Improving a minibinder against a VPS37 domain protein

The target is a VPS37 C-terminal domain-containing protein from the flatworm Macrostomum lignano. Its site is a long, mostly helical surface, with a leucine-rich patch at one end and a stretch of mixed polar and nonpolar side chains beyond it. The binder is an 86-residue minibinder that lays two helices along this surface.

Target sequence: MYPNYSLYGGQPQSQQQPPPAYEVGAVACGGGSGLDSLLAQLKRMDKEELQKLLDSDDKVAEMTSSSGELQQLGQAKQTAMAANRQTAELNFALGPRIEESRRRLAALSDEADAQRAILLETRSRLESLNSAASPDTLLTLLEAACMEADEQAESVAEALATGSLDMAGFVRQYSEARQLYHLRRAKVDWLAKETH

Starting binder: MSKEKEKEEKEKQKEIQEMIEEMLENSYDDFKSLYKGYFKKLIYILITKDDDDIDDEIDEIMDKITDPFKKYYKFSKKILKKVEKN

Computed backbone of the complex, before any changes:
């Protein structure tokens, strides 16, 4: 299991992998030039010097930036980034993200397939109803389709208002949605007259 | 496997690699801010407290700095090992 990403595979909350933490801790905490050294410097200051330091953000930043811990982390970061830029795949960090991305893509594909199946079912039912269908059933379906086209037109108008769609795209998509609405509305009005 | 699918997979892997680099940089910046904040807290404790309880507070702050340091250092070394291994 990964030490830092131990939650990744369902690691116990109270138990950990002992050897890796020991190695890192020995390197970080064993240096006399790091945080312990800064603490010793602070303990040698009187309260006026400490107050001056606390009030000076620049001095605090200077002292902490020179610490061995930050220098070690900065070097480790730069080395890892340089190696990553050249050729590398980061398998311990990439595997979980690849699996999550694949799951998300599969879920979206399943959603799209379900929506397409509903559309094809609705269209097939409408075609069957055209030859021997109840006028009330067809009218209900056509009215729902009008509402869909109207909602689509509103969504396209909203996309223009928020800037996610340019004017050329708006004109095309909005005209298409309004044409569909008016075609469907005309069919609803015609069918309603024929049945009443 | 087609060449188009191999190219798409490589582009996805490159995007994930770029996210890892961003994660390394953001985690370093977050630790740097954490380190400075607790260092200021150490200064504040040394100014305001003179009794025997101060050692326990100092030890707690030292642990709050060293635990994230160990995790980040280990994470960056693991990334380096994976990159070198190919």
């Amino acid at each position: 299991m990964y030490p830092n990403y131990s939650l990744y595979g369902g690691q116990p909350q109270s138990q950990q992998q002992p050897p890796p933490a020991y190695e890192v801790g020995a390197v970080a905490c064993g240096g006399g030039s790091g945080l312990d050294s800064l603490l010793a410097q602070l303990k040698r200051m009187d309260k006026e010097e400490l107050q001056k330091l606390l009030d000076s953000d620049d001095k605090v930043a200077e002292m902490t930036s020179s610490s061995g811990e930050l220098q070690q982390l900065g070097q480790a970061k730069q080395t890892a980034m340089a190696a990553n830029r050249q050729t590398a795949e980061l398998n311990f960090a990439l595997g979980p993200r690849i699996e999550e991305s694949r799951r998300r893509l599969a879920a979206l594909s399943d959603e799209a397939d379900a929506q397409r199946a509903i559309l094809l079912e609705t269209r097939s039912r409408l075609e069957s109803l055209n030859s021997a269908a109840s006028p009330d059933t067809l009218l209900t379906l056509l009215e729902a389709a009008c509402m869909e086209a109207d909602e689509q037109a509103e969504s396209v108008a909203e996309a223009l208002a928020t800037g996610s769609l340019d004017m050329a795209g708006f004109v095309r998509q909005y005209s298409e949605a309004r044409q569909l609405y008016h075609l469907r509305r005309a069919k609803v009005d015609w069918l309603a007259k024929e049945t009443h | 496997m087609s060449k188009e699918k191999e190219k798409e997979e490589k582009e996805k892997q490159k995007e994930i690699q770029e996210m890892i680099e961003e994660m390394l940089e953001n985690s370093y910046d977050d630790f740097k801010s954490l380190y400075k904040g607790y260092f200021k807290k150490l200064i504040y404790i040394l100014i305001t407290k003179d009794d025997d309880d101060i050692d326990d507070e100092i030890d707690e702050i030292m642990d709050k700095i060293t635990d994230p340091f160990k995790k980040y250092y280990k994470f960056s070394k693991k990334i380096l090992k994976k990159v070198e291994k190919n």

All structures and binding changes here are computational predictions rather than experimental observations. Each mutant carries replacements in the binder and is compared with the parent sequence, the best design up to that point.

F75M/K82R is predicted to be harmless. Neither second-helix position had a steady contact before. Met75 now reaches the target's Ala112 and Arg82 its Leu108, but these peripheral contacts bring no clear benefit, and the parent sequence stays.

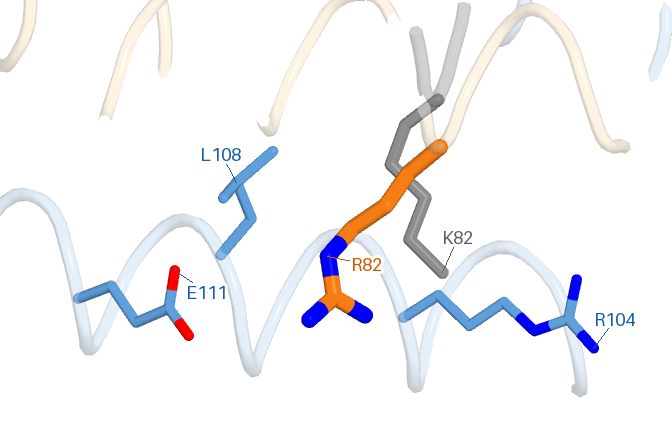
K82R near target Arg104, Leu108 and Glu111, with the old side chain gray, the new one orange and target residues blue, as in all close-ups. In every panel, a dashed line is a polar contact in that particular model; a bond that most other predictions lack is treated as absent in the text.

M62F/F69T is also predicted to be harmless and is not kept. Phe62 retains the target's Leu35 and Leu39 but loses Asp36, while the smaller Thr69 retains the target's Leu73 but loses Glu69. The binder shifts, suggesting that its second helix can accommodate some change in side-chain size.

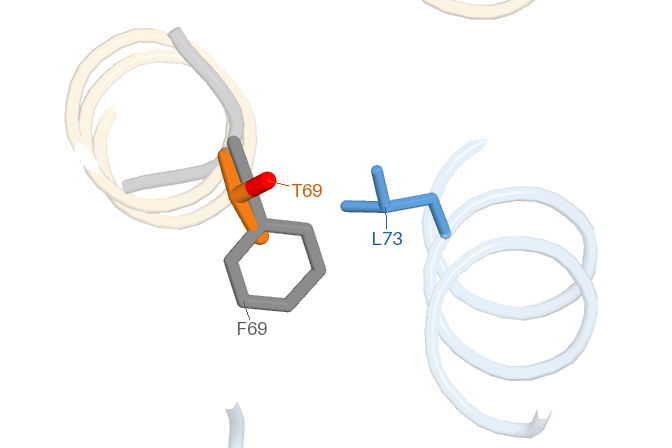
F69T beside target Leu73, with the old binder overlaid on the new pose.

E21Q/Y28F is predicted to be helpful. In the first helix, Gln21 trades the glutamate's salt bridge to target Arg85 for a hydrogen bond to target Asn84, still resting on Met81. Phe28 meets the same target residues as the tyrosine, Leu73, Gly74 and Lys77, without a hydroxyl that may be costly to bury. Either replacement could be responsible, and both enter the parent sequence.

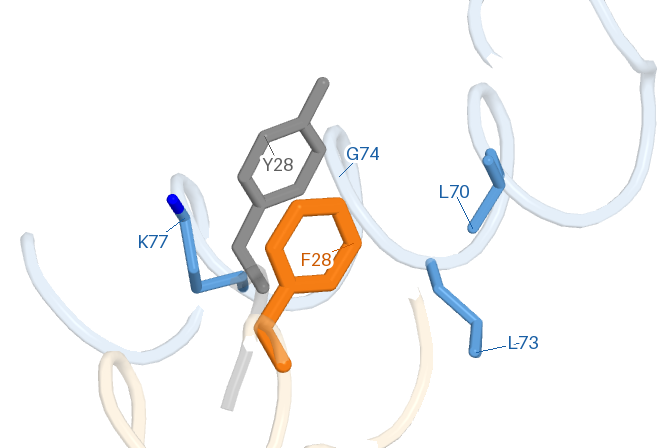
Y28F among target Leu70, Leu73, Gly74 and Lys77.

For Q17Y/Y73L, the predicted effect is harmful. Tyr17 lies against the target's Asn84, Arg85 and Ala88 but lacks the backbone hydrogen bond that Gln17 made with Asn84. The binder's Tyr73 rested on target Leu73 and Ala76, whereas its replacement only grazes the surface. The binder's Leu24 also loses its packing as the pose moves.

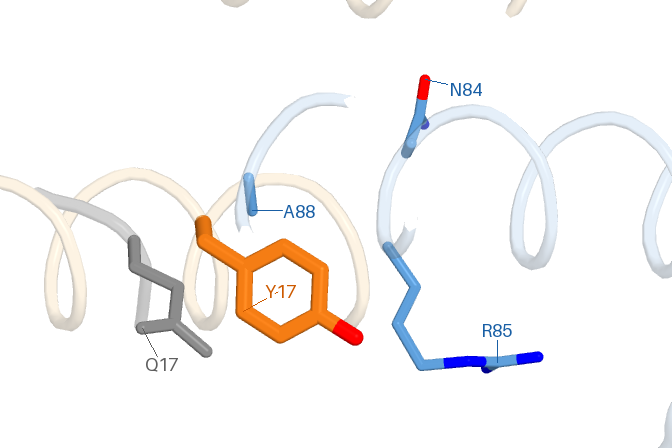
Q17Y with target Asn84, Arg85 and Ala88.

Q17T/K36P is likewise predicted to be harmful. Thr17 keeps the backbone hydrogen bond to target Asn84 but loses Arg85. Pro36 touches target Thr64 in place of Val60, and the binder's neighbouring Tyr35 loses its hydrogen bond to target Glu69. Proline may distort the first helix, although the pair does not isolate that effect.

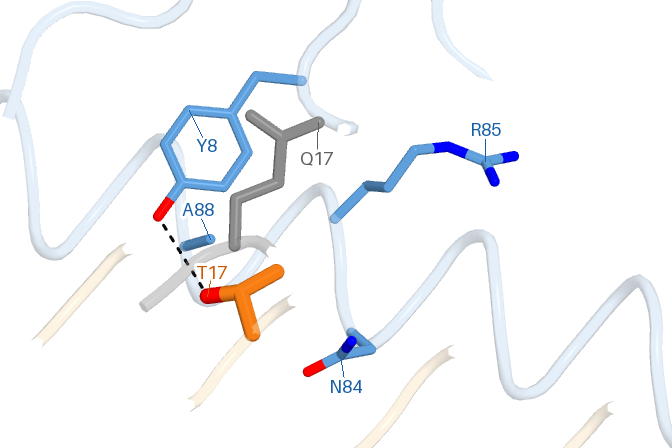
Q17T near target Asn84, Arg85 and Ala88.

K12W/Q21S is predicted to be harmless and is not adopted. Binder position 12 only skims the target, at Arg102 before and Leu105 after. Ser21 gives up target Met81 but preserves the hydrogen bond to Asn84, so a small polar side chain seems sufficient there.

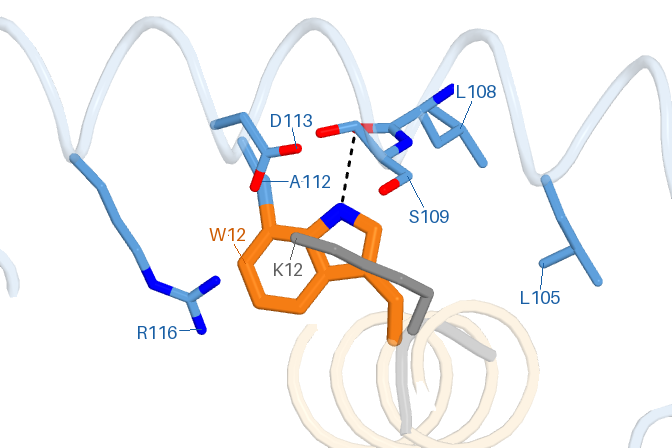
K12W near target Leu105, Leu108 and Ala112.

The prediction for Y35N/D67Y is harmful. The binder's Tyr35 spanned target Leu35, Thr64 and Leu70 and hydrogen-bonded to Ser67 and Glu69, while the short Asn35 hardly reaches Thr64. Binder position 67 makes no steady contact in either form, so the change at 35 is the likelier cause.

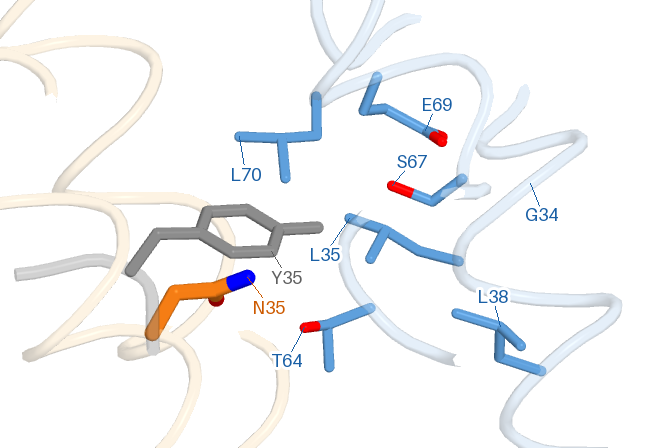
Y35N among target Leu35, Thr64, Ser67, Glu69 and Leu70.

L24I/K40E is predicted to be harmful too. Ile24 keeps the target's Ala80 and Met81 and adds Lys77. Lys40 formed a salt bridge with target Asp57, and Glu40 puts a negative charge beside it instead. Repulsion is a plausible explanation, though the branched isoleucine may also contribute to the shifted pose.

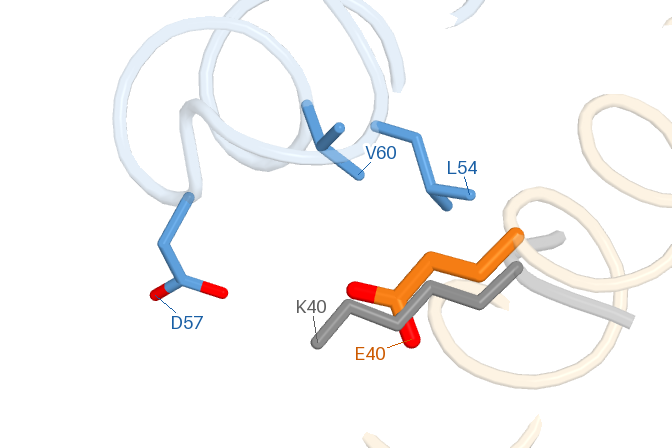
K40E beside target Leu54, Asp57 and Val60.

M1S/M62L is predicted to be helpful, and becomes the parent sequence. At the binder's tip, Ser1 drops a faint contact with target Pro96. Leu62 stays on target Leu35 and leaves Asp36, a reasonable arrangement for a nonpolar side chain. The binder resettles, bringing its Phe28 onto target Leu70, but the contacts do not clearly explain the gain.

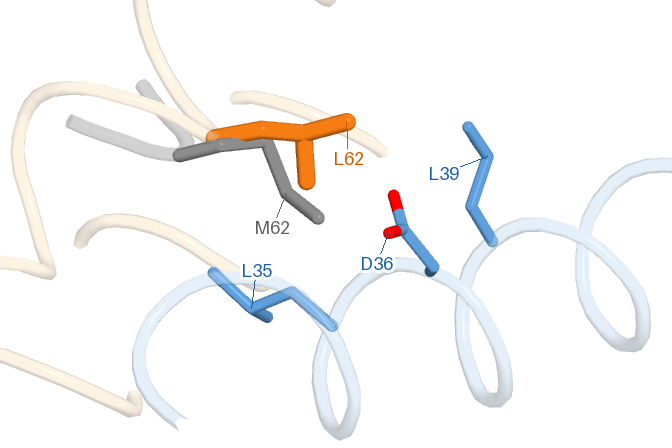
M62L near target Leu35, Asp36 and Leu39.

I47L/F69K is predicted to be harmful. Leu47 adds target Lys47 and Leu54 to the isoleucine's partners, Leu50 and Gln51. Lys69 forms a salt bridge with target Glu69 but abandons the phenylalanine's packing on Gln72 and Leu73. Threonine kept Leu73 and was tolerated, so covering that leucine may matter more than pairing charges.

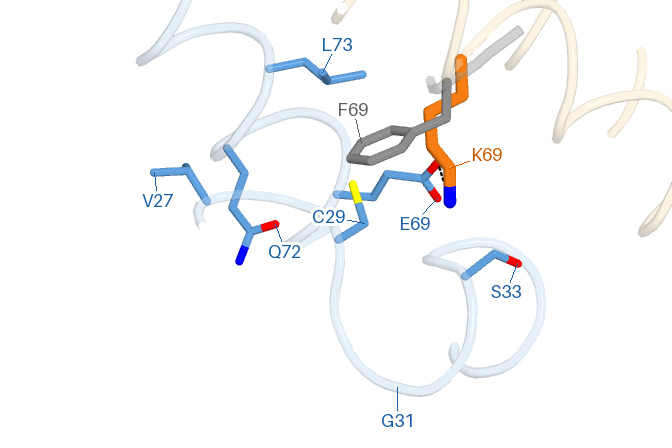
F69K near target Glu69, Gln72 and Leu73.

Y35I/Y73L is predicted to be harmless, leaving the parent sequence unchanged. Ile35 keeps only target Thr64 and loses the tyrosine's hydrogen bonds. The binder's new Leu73 stays on target Leu73 and swaps Ala76 for Gln72. A salt bridge between binder Lys36 and target Asp57 may compensate in the shifted pose. Neither tyrosine, then, appears indispensable.

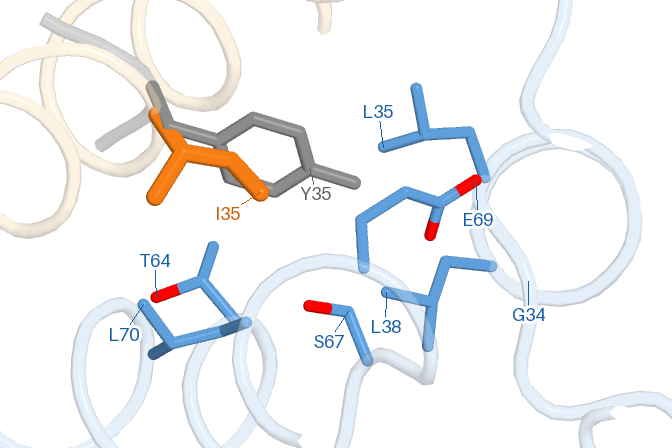
Y35I among target Leu35, Thr64, Ser67, Glu69 and Leu70.

With Q13W/Y35F, the predicted effect is harmful. The bulky Trp13 leaves the glutamine's partner, target Phe92, for Ser101 and Leu105. Phe35 keeps much of the tyrosine's packing but cannot hydrogen-bond to target Ser67 or Glu69. Isoleucine lost those bonds without a net penalty, so their loss alone is an incomplete explanation, and Trp13 may share the blame.

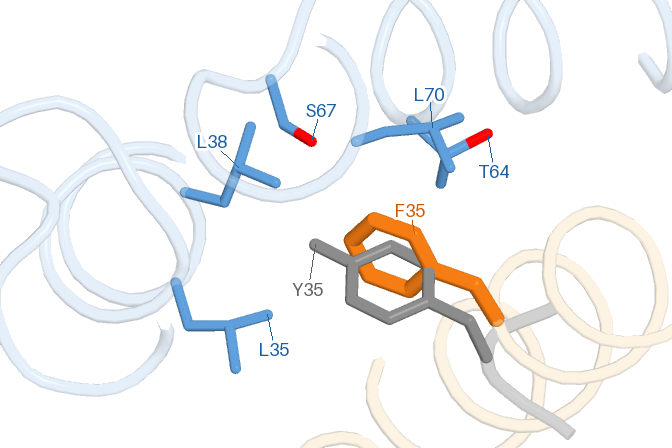
Y35F with target Leu35, Thr64, Ser67 and Leu70.

I43V/Y72M is predicted to be harmful. Val43, a carbon shorter than isoleucine, still meets target Leu42, Leu50 and Leu54 but no longer Leu53. Met72 rests on target Leu73 as the tyrosine did. A less well filled leucine patch could account for the decline, though the two replacements are not tested separately.

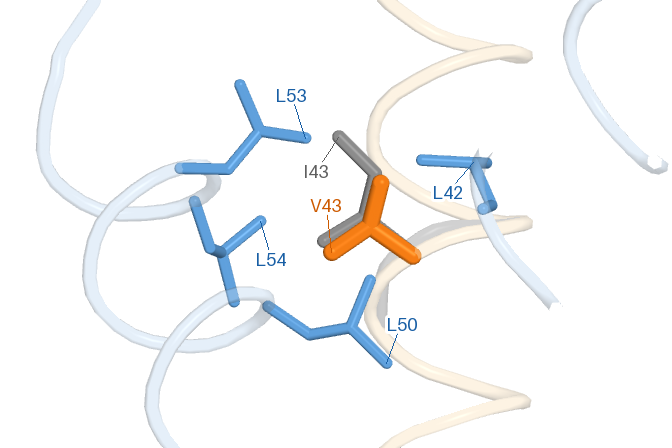
I43V among target Leu42, Leu50, Leu53 and Leu54.

E9Y/K36R is predicted to be helpful. Glu9 had no steady contact in the parent sequence, whereas Tyr9 lies on target Asn91 and Gly95 and hydrogen-bonds to the Asn91 backbone. Arg36 keeps the lysine's contacts with target Val60 and Ala61 and adds hydrogen bonds to Thr64 and the Ala61 backbone, a role that suits its guanidinium group. Either or both may help, and the pair is carried forward.

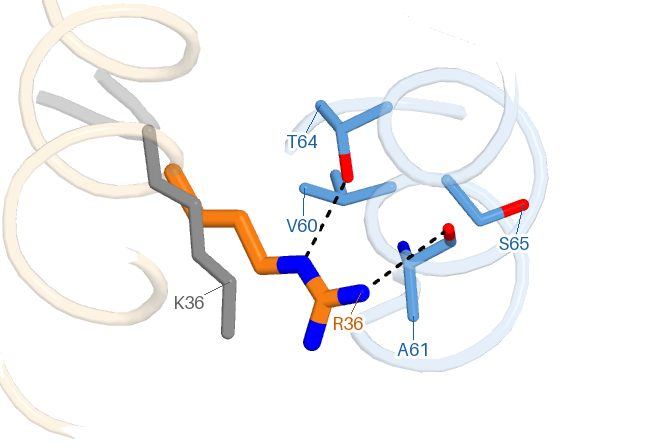
K36R beside target Val60, Ala61, Thr64 and Ser65.

F39E/L46R is predicted to be severely harmful. The binder's Phe39 sat among target Leu35, Leu38, Leu42, Leu53, Val60 and Met63, and its Leu46 lay on target Leu42 and Lys43. The mutant cannot be placed reliably on the target, probably because charged groups are costly to bury in so nonpolar a patch.

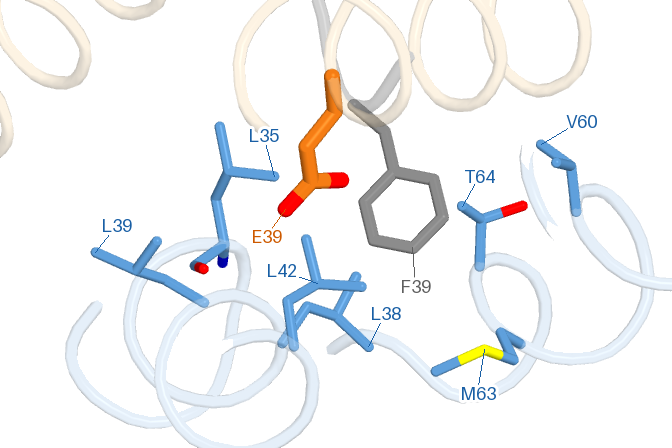
F39E laid onto the parent's pose, among target Leu35, Leu38, Leu42, Val60 and Met63.

L24K/E25Q is also predicted to be very harmful, with no dependable binding arrangement. Lys24 brings a charge where leucine covered target Ala80 and Met81, and Gln25 cannot keep the glutamate's salt bridge to target Lys77. Both make the binder more positive near that lysine, which may add repulsion to the lost interactions.

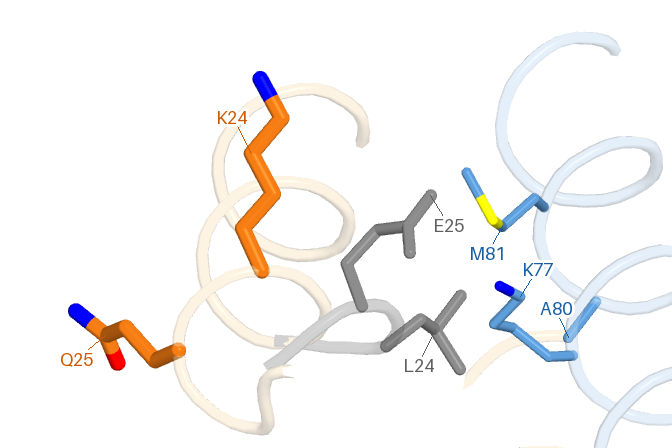
L24K/E25Q laid onto the parent's pose, near target Lys77, Ala80 and Met81.

The best design overall carries M1S/E9Y/E21Q/Y28F/K36R/M62L. It is predicted to bind far better than the starting sequence, and its modelled interface is confident.

Final binder: SSKEKEKEYKEKQKEIQEMIQEMLENSFDDFKSLYRGYFKKLIYILITKDDDDIDDEIDEILDKITDPFKKYYKFSKKILKKVEKN

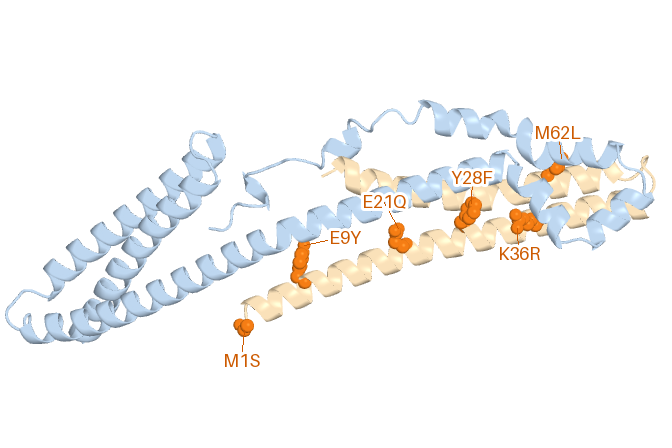
The final complex, with the target pale blue, the binder pale orange and side chains that differ from the start as orange spheres.

The predictions favor a binder whose first helix covers the target's leucine-rich patch with large nonpolar side chains, Phe39, Ile43 and Leu46, and continues along the site with Phe28 and Leu24. In the second helix, they favor leucine at 62 against target Leu35 and an uncharged residue at 69 that covers target Leu73. Tyrosine at binder position 35 offers both packing and hydrogen bonds, although isoleucine is tolerated in one pairing.

Around this core, the favored binder matches charges, with Lys40 facing target Asp57 and Glu25 facing target Lys77. It supplies hydrogen bonds from Tyr9, a neutral polar residue at 21 and Arg36, and keeps glutamine at 13 and 17. Because the replacements come in pairs, individual preferences remain inferences. The predictions argue most strongly against charges in the nonpolar contacts at binder positions 24, 39 and 46, and also against an acid at 40, proline at 36 and a shorter side chain at 43.